Substitutions in a minibinder against NudJ

The target is the bacterial phosphatase NudJ.

Target sequence: MEASREYPARPMIGVGVVLWQGDRLLLVRRGKPPRAGQWSLPGGLQELGETTVEAALREVREETGVECRILGLVDIVDAIVPDANGRVRYHYTLLDFVAEWVSGEARADSDADAVAWIRRDEAAHYLEWSETLRIIDQSVTMRPTASRP

Starting binder sequence: SKIAAALEKVKKEGDKKLIYELMDVIIDEMANEEVDDNDPEVKEAMKFLDKNGGYGYIVFFILFLIFR

In silico complex, binder last:
Amino acid sequence: MEASREYPARPMIGVGVVLWQGDRLLLVRRGKPPRAGQWSLPGGLQELGETTVEAALREVREETGVECRILGLVDIVDAIVPDANGRVRYHYTLLDFVAEWVSGEARADSDADAVAWIRRDEAAHYLEWSETLRIIDQSVTMRPTASRP
Amino acid sequence: SKIAAALEKVKKEGDKKLIYELMDVIIDEMANEEVDDNDPEVKEAMKFLDKNGGYGYIVFFILFLIFR
């Protein structure tokens, strides 16, 4: 538990990626406590010196071994949580990208203990959060028409 | 518990400040390992946050980033 993430001097940037190959998108399962066994989009924090696209590509590579091409930015989510006194305790800007698979066989790595290529209509079986499902649905319209199922 | 009490307050009043308080309590208790994802009160509160403004995603992502 790193207290350094509380009360930041400025917002921190997180990235997530809806990664498509054909009619399937790639999910990762967290292997480390807490939250072990939970599925999510691949993603993580932007590091100093990276563009947001570089961070997205790095996180996908680290967690899954896949190379992908970013197609665009699906949405930005302001994750702001004040404490009881109104002081901002957590502040992240979350960037959700859509990408297409380029190469590599997906395998779990880094913080992940499993990967899965799932169809769009299976997403609600893996993912709890309505916002993640909305972002996945929105990403479909950003893909080339020939790539859509 | 603190999470259950915060959830009851927001259900009664629906105030956005109380939503933030619920979010903060969940994050704090999980960061300090007082509860985990399998706690029924955490699950109930997260489901409420998801259905009432999509705040579950925010809490989930913050916890994910804290515990990298």

All structures and effects on binding here are a prediction model's estimates, presumably reasonable but not measured.

Variant 1. The substitution is D to E at position 37, where the binder's loop aspartate lies against target R35 and hydrogen-bonds to its backbone. The model reports essentially unaltered binding. Glutamate makes the same contacts, so its extra length probably matters little. The starting design remains the incumbent, the best design so far and the basis of the next variant.

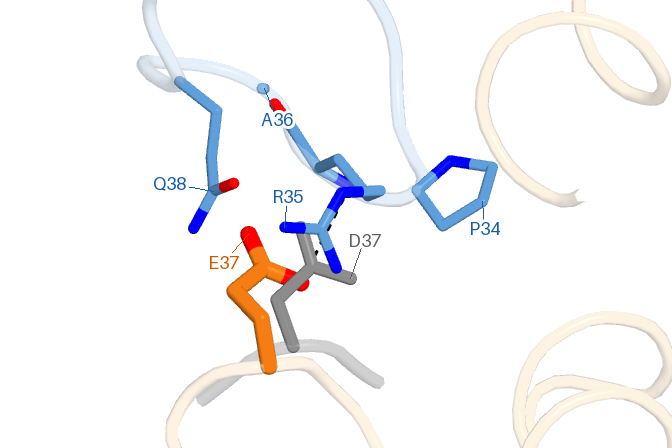
D to E at position 37 beside target R35, with the old side chain gray, the new one orange and target residues blue. Dashes in these pictures mark polar contacts in a single prediction; some don't hold up in repeat predictions, and the text doesn't count them.

Variant 2. This combines D to W at position 24, Y to A at position 57 and I to W at position 66. Binder D24 pairs with target R89, I66 touches target Y90, and Y57 contacts target V77, E131 and I135 while hydrogen-bonding to D96. With these present, the binder's hold is expected to loosen. The salt bridge disappears, A57 reaches only target E131, and W66 moves to target R5. Any of these could explain the decline, and none is kept.

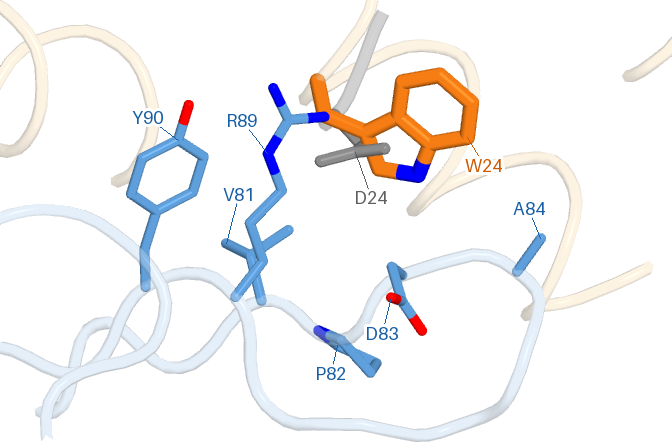
D to W at position 24, near target D83, A84 and R89.

Variant 3. The substitutions are D to Y at position 28, A to W at position 31 and L to W at position 63. Binder D28 pairs with target R89 near the like-charged E6, A31 has no steady partner, and L63 grazes target R35. Compared with the incumbent, the set is predicted to preserve affinity, and it is not adopted. The new rings rest on target R89, brush E6 and lean on R35, respectively, perhaps just offsetting the lost salt bridge.

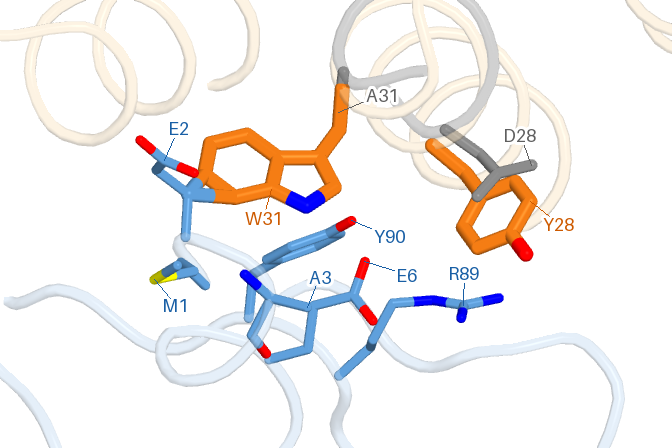
D to Y at position 28 and A to W at position 31, near target E6 and R89.

Variant 4. I to M at position 27 changes a second-helix residue that touches target V81 and Y90. The modelled binder engages the target less tightly than the incumbent does, so isoleucine stays. Methionine has the same partners, and the contacts do not explain the loss.

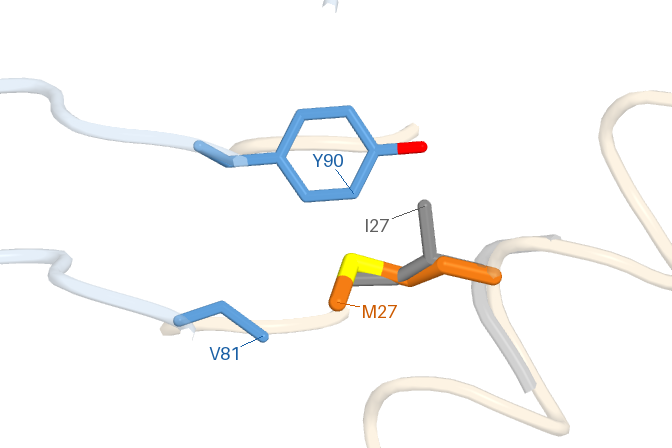
I to M at position 27, with target V81 and Y90.

Variant 5. R to K at position 68 alters the binder's terminal residue, which forms a salt bridge with target E59. The substitution appears beneficial to predicted binding and enters the incumbent. Lysine pairs with both target E59 and E63 and settles against G44, suggesting that its smaller charged tip fits this acidic site better.

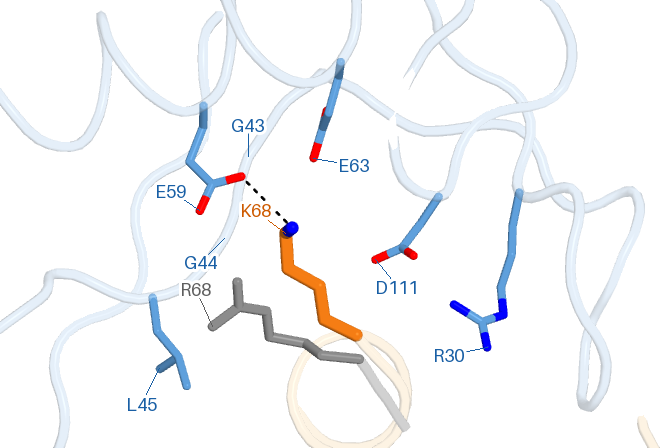
R to K at position 68, with target G44, E59 and E63.

Variant 6. F to R at position 61 and F to E at position 64 replace fourth-helix rings that touch target L94 and G43, respectively. The model reports improved binding, and both are carried forward. Binder R61 keeps the L94 contact and pairs with target D96, while E64 hydrogen-bonds to target S40. Polar partners plausibly suit these polar target groups, though neither substitution can be credited alone.

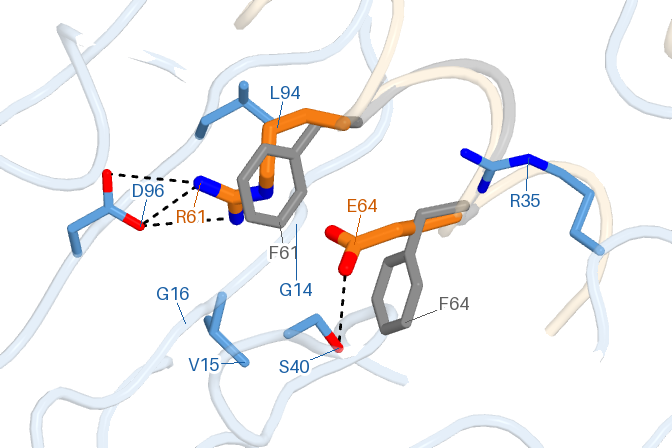
F to R at position 61 and F to E at position 64, with target S40, L94 and D96.

Variant 7. This makes E to G at position 33, F to N at position 60 and L to F at position 65. Binder E33 touches target P34; F60 meets target R35, S40 and W129; and L65 meets target G44, L45 and Y92. With all three present, the predicted grip holds steady, and the incumbent stands. Glycine loses its contact, asparagine hydrogen-bonds to target R35 and W129, and phenylalanine adds target G14 and L94, so gains and losses may cancel.

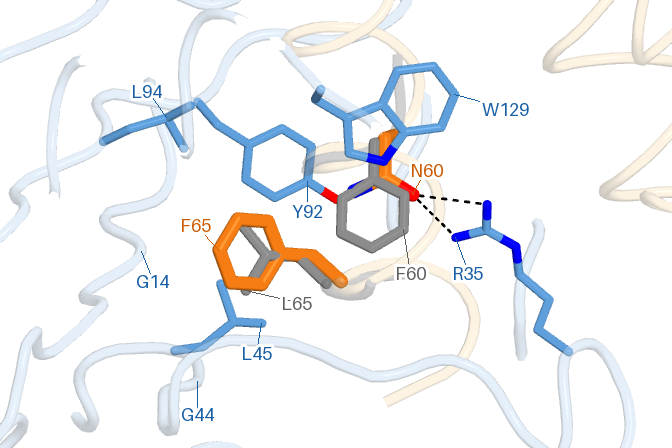
L to F at position 65 and F to N at position 60, with target R35, Y92 and W129.

Variant 8. L to I at position 65 reshapes the side chain lying against target G44, L45 and Y92. Relative to the incumbent, it is predicted to preserve affinity. Isoleucine gives up G44 for contact and a backbone hydrogen bond with target R5, apparently an even trade. Leucine stays.

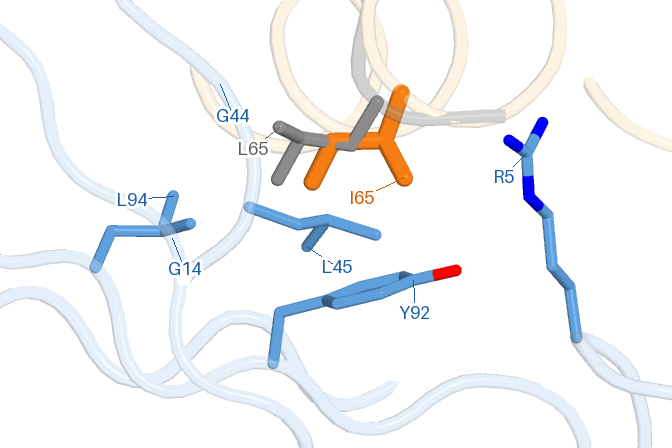
L to I at position 65, with target R5, L45 and Y92.

Variant 9. D to L at position 28 and R to H at position 61 replace the salt-bridge partners of target R89 and D96. In the model, this binder engages about as tightly as the incumbent, which is retained. Leucine still touches target R89 and histidine target L94, but both bridges are gone, suggesting that neither is indispensable.

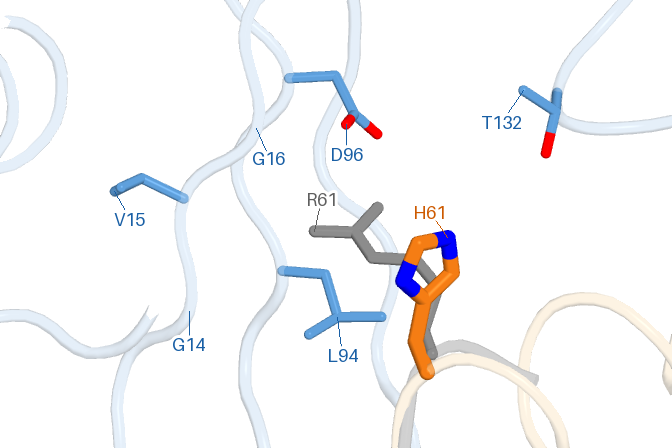
R to H at position 61, with target L94 and D96.

Variant 10. The substitutions are I to N at position 27, D to P at position 28 and K to H at position 68. Binder I27 touches target Y90, D28 pairs with target R89, and K68 pairs with target E59 and E63. The combination appears severely detrimental to predicted binding and is dropped. The binder shifts on the target and these salt bridges vanish. Asparagine has no steady partner, proline meets target P34, and histidine meets target L45. Proline may strain the second helix, but its effect is not isolated.

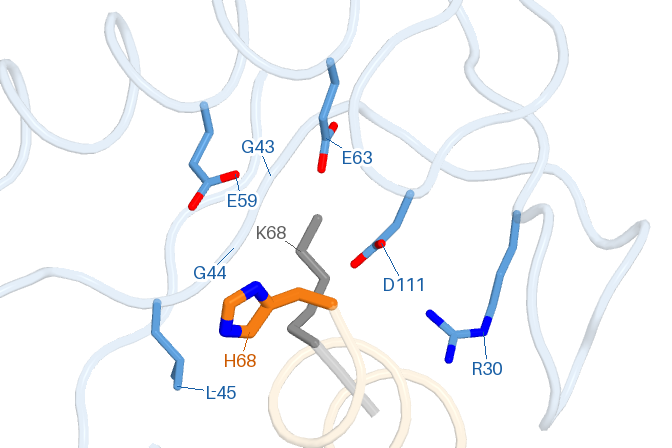
K to H at position 68, with target L45, E59 and E63.

Variant 11. F to L at position 67 replaces a ring resting on target P34 and R35, at a residue whose backbone hydrogen-bonds to target R30. The model reports about the same binding. Leucine keeps all these contacts, so the ring seems optional. The incumbent is unchanged.

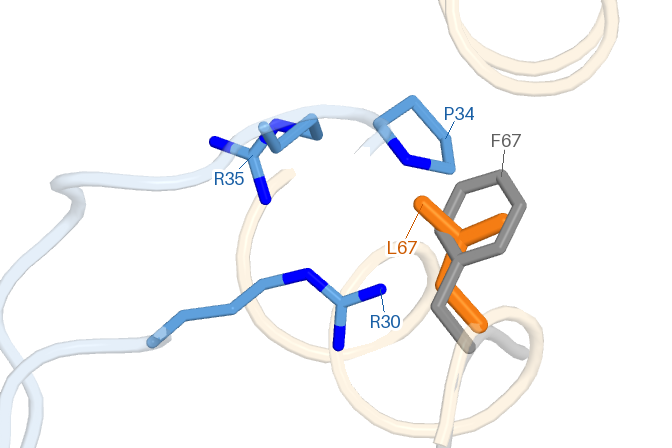
F to L at position 67, with target R30, P34 and R35.

Variant 12. This combines A to L at position 31, R to Y at position 61 and L to Q at position 63. Binder A31 lacks a steady contact, R61 meets target L94 and D96, and L63 now rests on target R35. With these present, the hold is expected to loosen greatly, and none is kept. Leucine only brushes target E6 and Y90, tyrosine loses the salt bridge, and glutamine scarcely reaches R35. Since variant 9 tolerates losing that bridge, tyrosine's bulk or reduced packing around target R35 is a likelier cause.

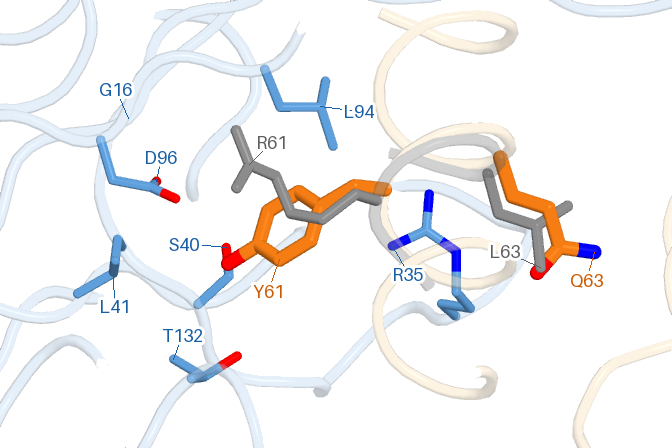
R to Y at position 61 and L to Q at position 63, with target R35, L94 and D96.

Variant 13. D to R at position 37 comes with I to L at position 58. Binder D37 now pairs with target R35, and I58 touches target A79. Compared with the incumbent, the pair is predicted to reduce affinity and is set aside. Leucine still touches A79, while arginine gains a backbone hydrogen bond to target P34 and lies against R35. Replacing a salt bridge with neighbouring positive charges may be costly, as may the altered branching at position 58.

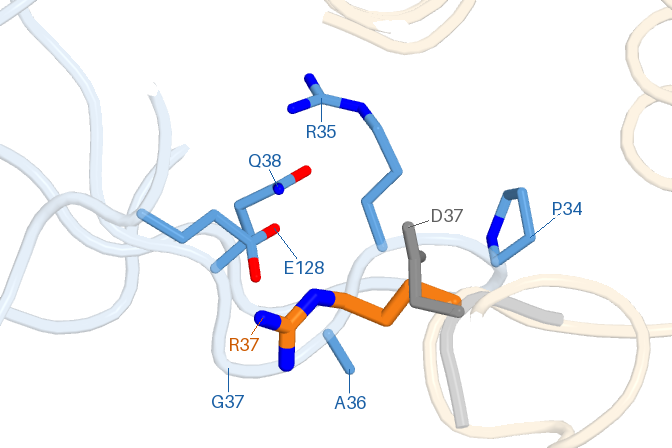
D to R at position 37, with target P34, R35 and Q38.

Variant 14. K to Y at position 68 replaces the lysine that pairs with target E59 and E63, touches G44 and hydrogen-bonds to the G43 backbone. The modelled binder engages about as tightly as the incumbent, so lysine stays. Tyrosine lies along target G44, L45 and E59 and hydrogen-bonds to E59, which may compensate for the missing charge.

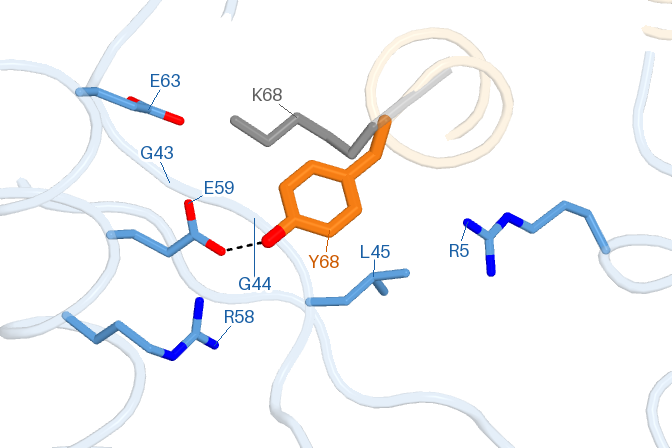
K to Y at position 68, with target G44, L45 and E59.

Variant 15. The substitutions are D to S at position 37, R to M at position 61 and L to W at position 65. Binder D37 and R61 pair with target R35 and D96, and L65 touches target G44, L45 and Y92. The set appears strongly detrimental to computed binding and is discarded. Both salt bridges go, while tryptophan spreads onto target G43 and L94. Lost charge pairing, crowding or both may outweigh the added contact.

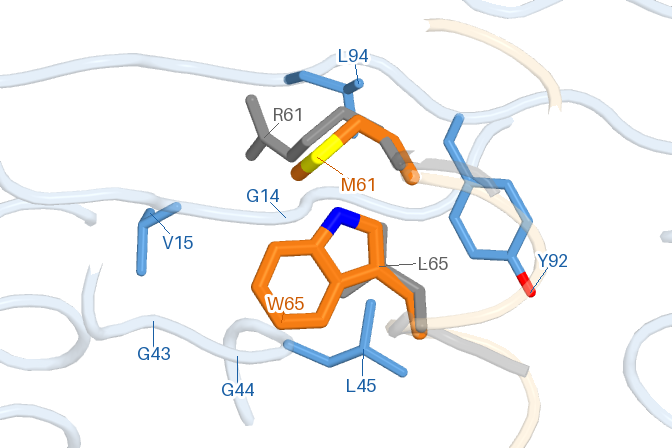
L to W at position 65 and R to M at position 61, with target G44, Y92 and L94.

Variant 16. This makes K to R at position 47, G to N at position 54 and G to A at position 56. Binder K47 has no steady partner, and the glycines just graze target E131 and W129. The model reports improved binding, and all three join the incumbent. Asparagine rests on target E131, alanine rests on W129, and arginine skims E128 and W129. Elsewhere, binder K43 gains a salt bridge to target E128. Replacing flexible glycines may fill gaps and steady the fourth helix, though the individual contributions are unknown.

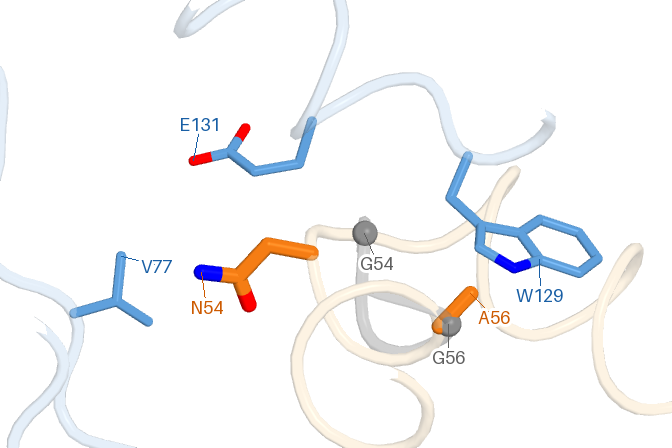
G to N at position 54 and G to A at position 56, with target W129 and E131.

Variant 17. F to L at position 67 recurs in the new incumbent, where the ring still touches target P34 and R35. With leucine present, the binder's hold is expected to stay about the same. Those contacts and the backbone hydrogen bond to target R30 persist, again suggesting that a smaller hydrophobic group suffices. Phenylalanine is retained.

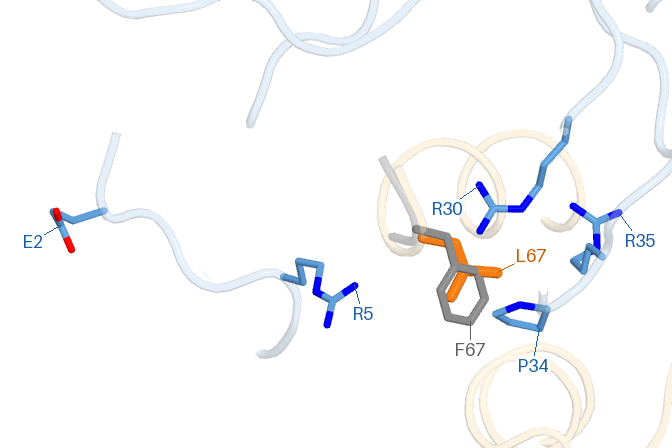
F to L at position 67, with target R5, R30, P34 and R35.

Variant 18. I to R at position 58 comes with L to E at position 63. Binder I58 touches target V77 and A79, and L63 touches target R35. Against the incumbent, the pair is predicted to reduce affinity and is not adopted. The glutamate forms a salt bridge with target R35, but arginine loses the V77 contact. A charge on that nonpolar patch may cost more than the bridge returns.

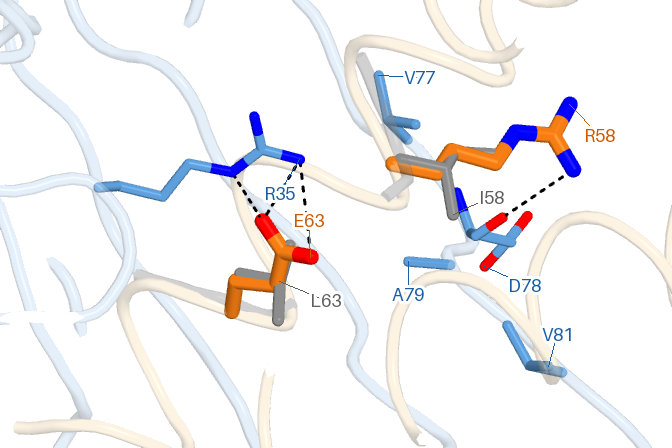
I to R at position 58 and L to E at position 63, with target R35, V77 and A79.

The best design overall is variant 16, which also carries the substitutions of variants 5 and 6. It is predicted to bind far better than the starting design, with a confidently modelled interface.

Final binder sequence: SKIAAALEKVKKEGDKKLIYELMDVIIDEMANEEVDDNDPEVKEAMRFLDKNGNYAYIVFRILELIFK

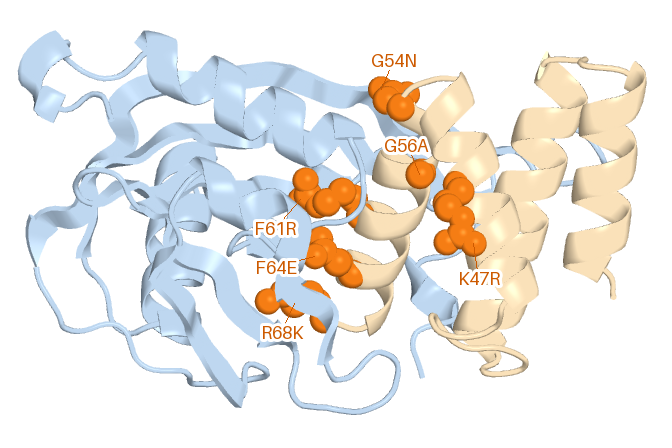
The final complex, with the target pale blue, the binder pale orange and side chains that differ from the start as orange spheres.

The predictions favor an interface built around the binder's fourth helix. Its Y57, I58, I62, L65 and I66 supply hydrophobic surface for target V77, A79, L45, Y90 and Y92, supported by binder I27 on target V81 and Y90. Polar partners are favored nearby: binder R61 and E64 together, facing target D96 and S40, and lysine rather than arginine at position 68, facing target E59 and E63. Tyrosine serves about as well at 68, as does leucine at 67, isoleucine at 65 or, in the starting design, glutamate at 37. Binder R47, N54 and A56 are favored as a group around target W129 and E131.

The predictions disfavor methionine at binder position 27. The other warnings come only from combined substitutions and are less certain: tryptophan at 24 or 66, alanine at 57, asparagine at 27, proline at 28, histidine at 68, loss of the acid at 37, leucine or arginine at 58, tyrosine or methionine at 61, a polar residue at 63, and tryptophan at 65. An added salt bridge or a larger side chain does not by itself ensure better predicted binding.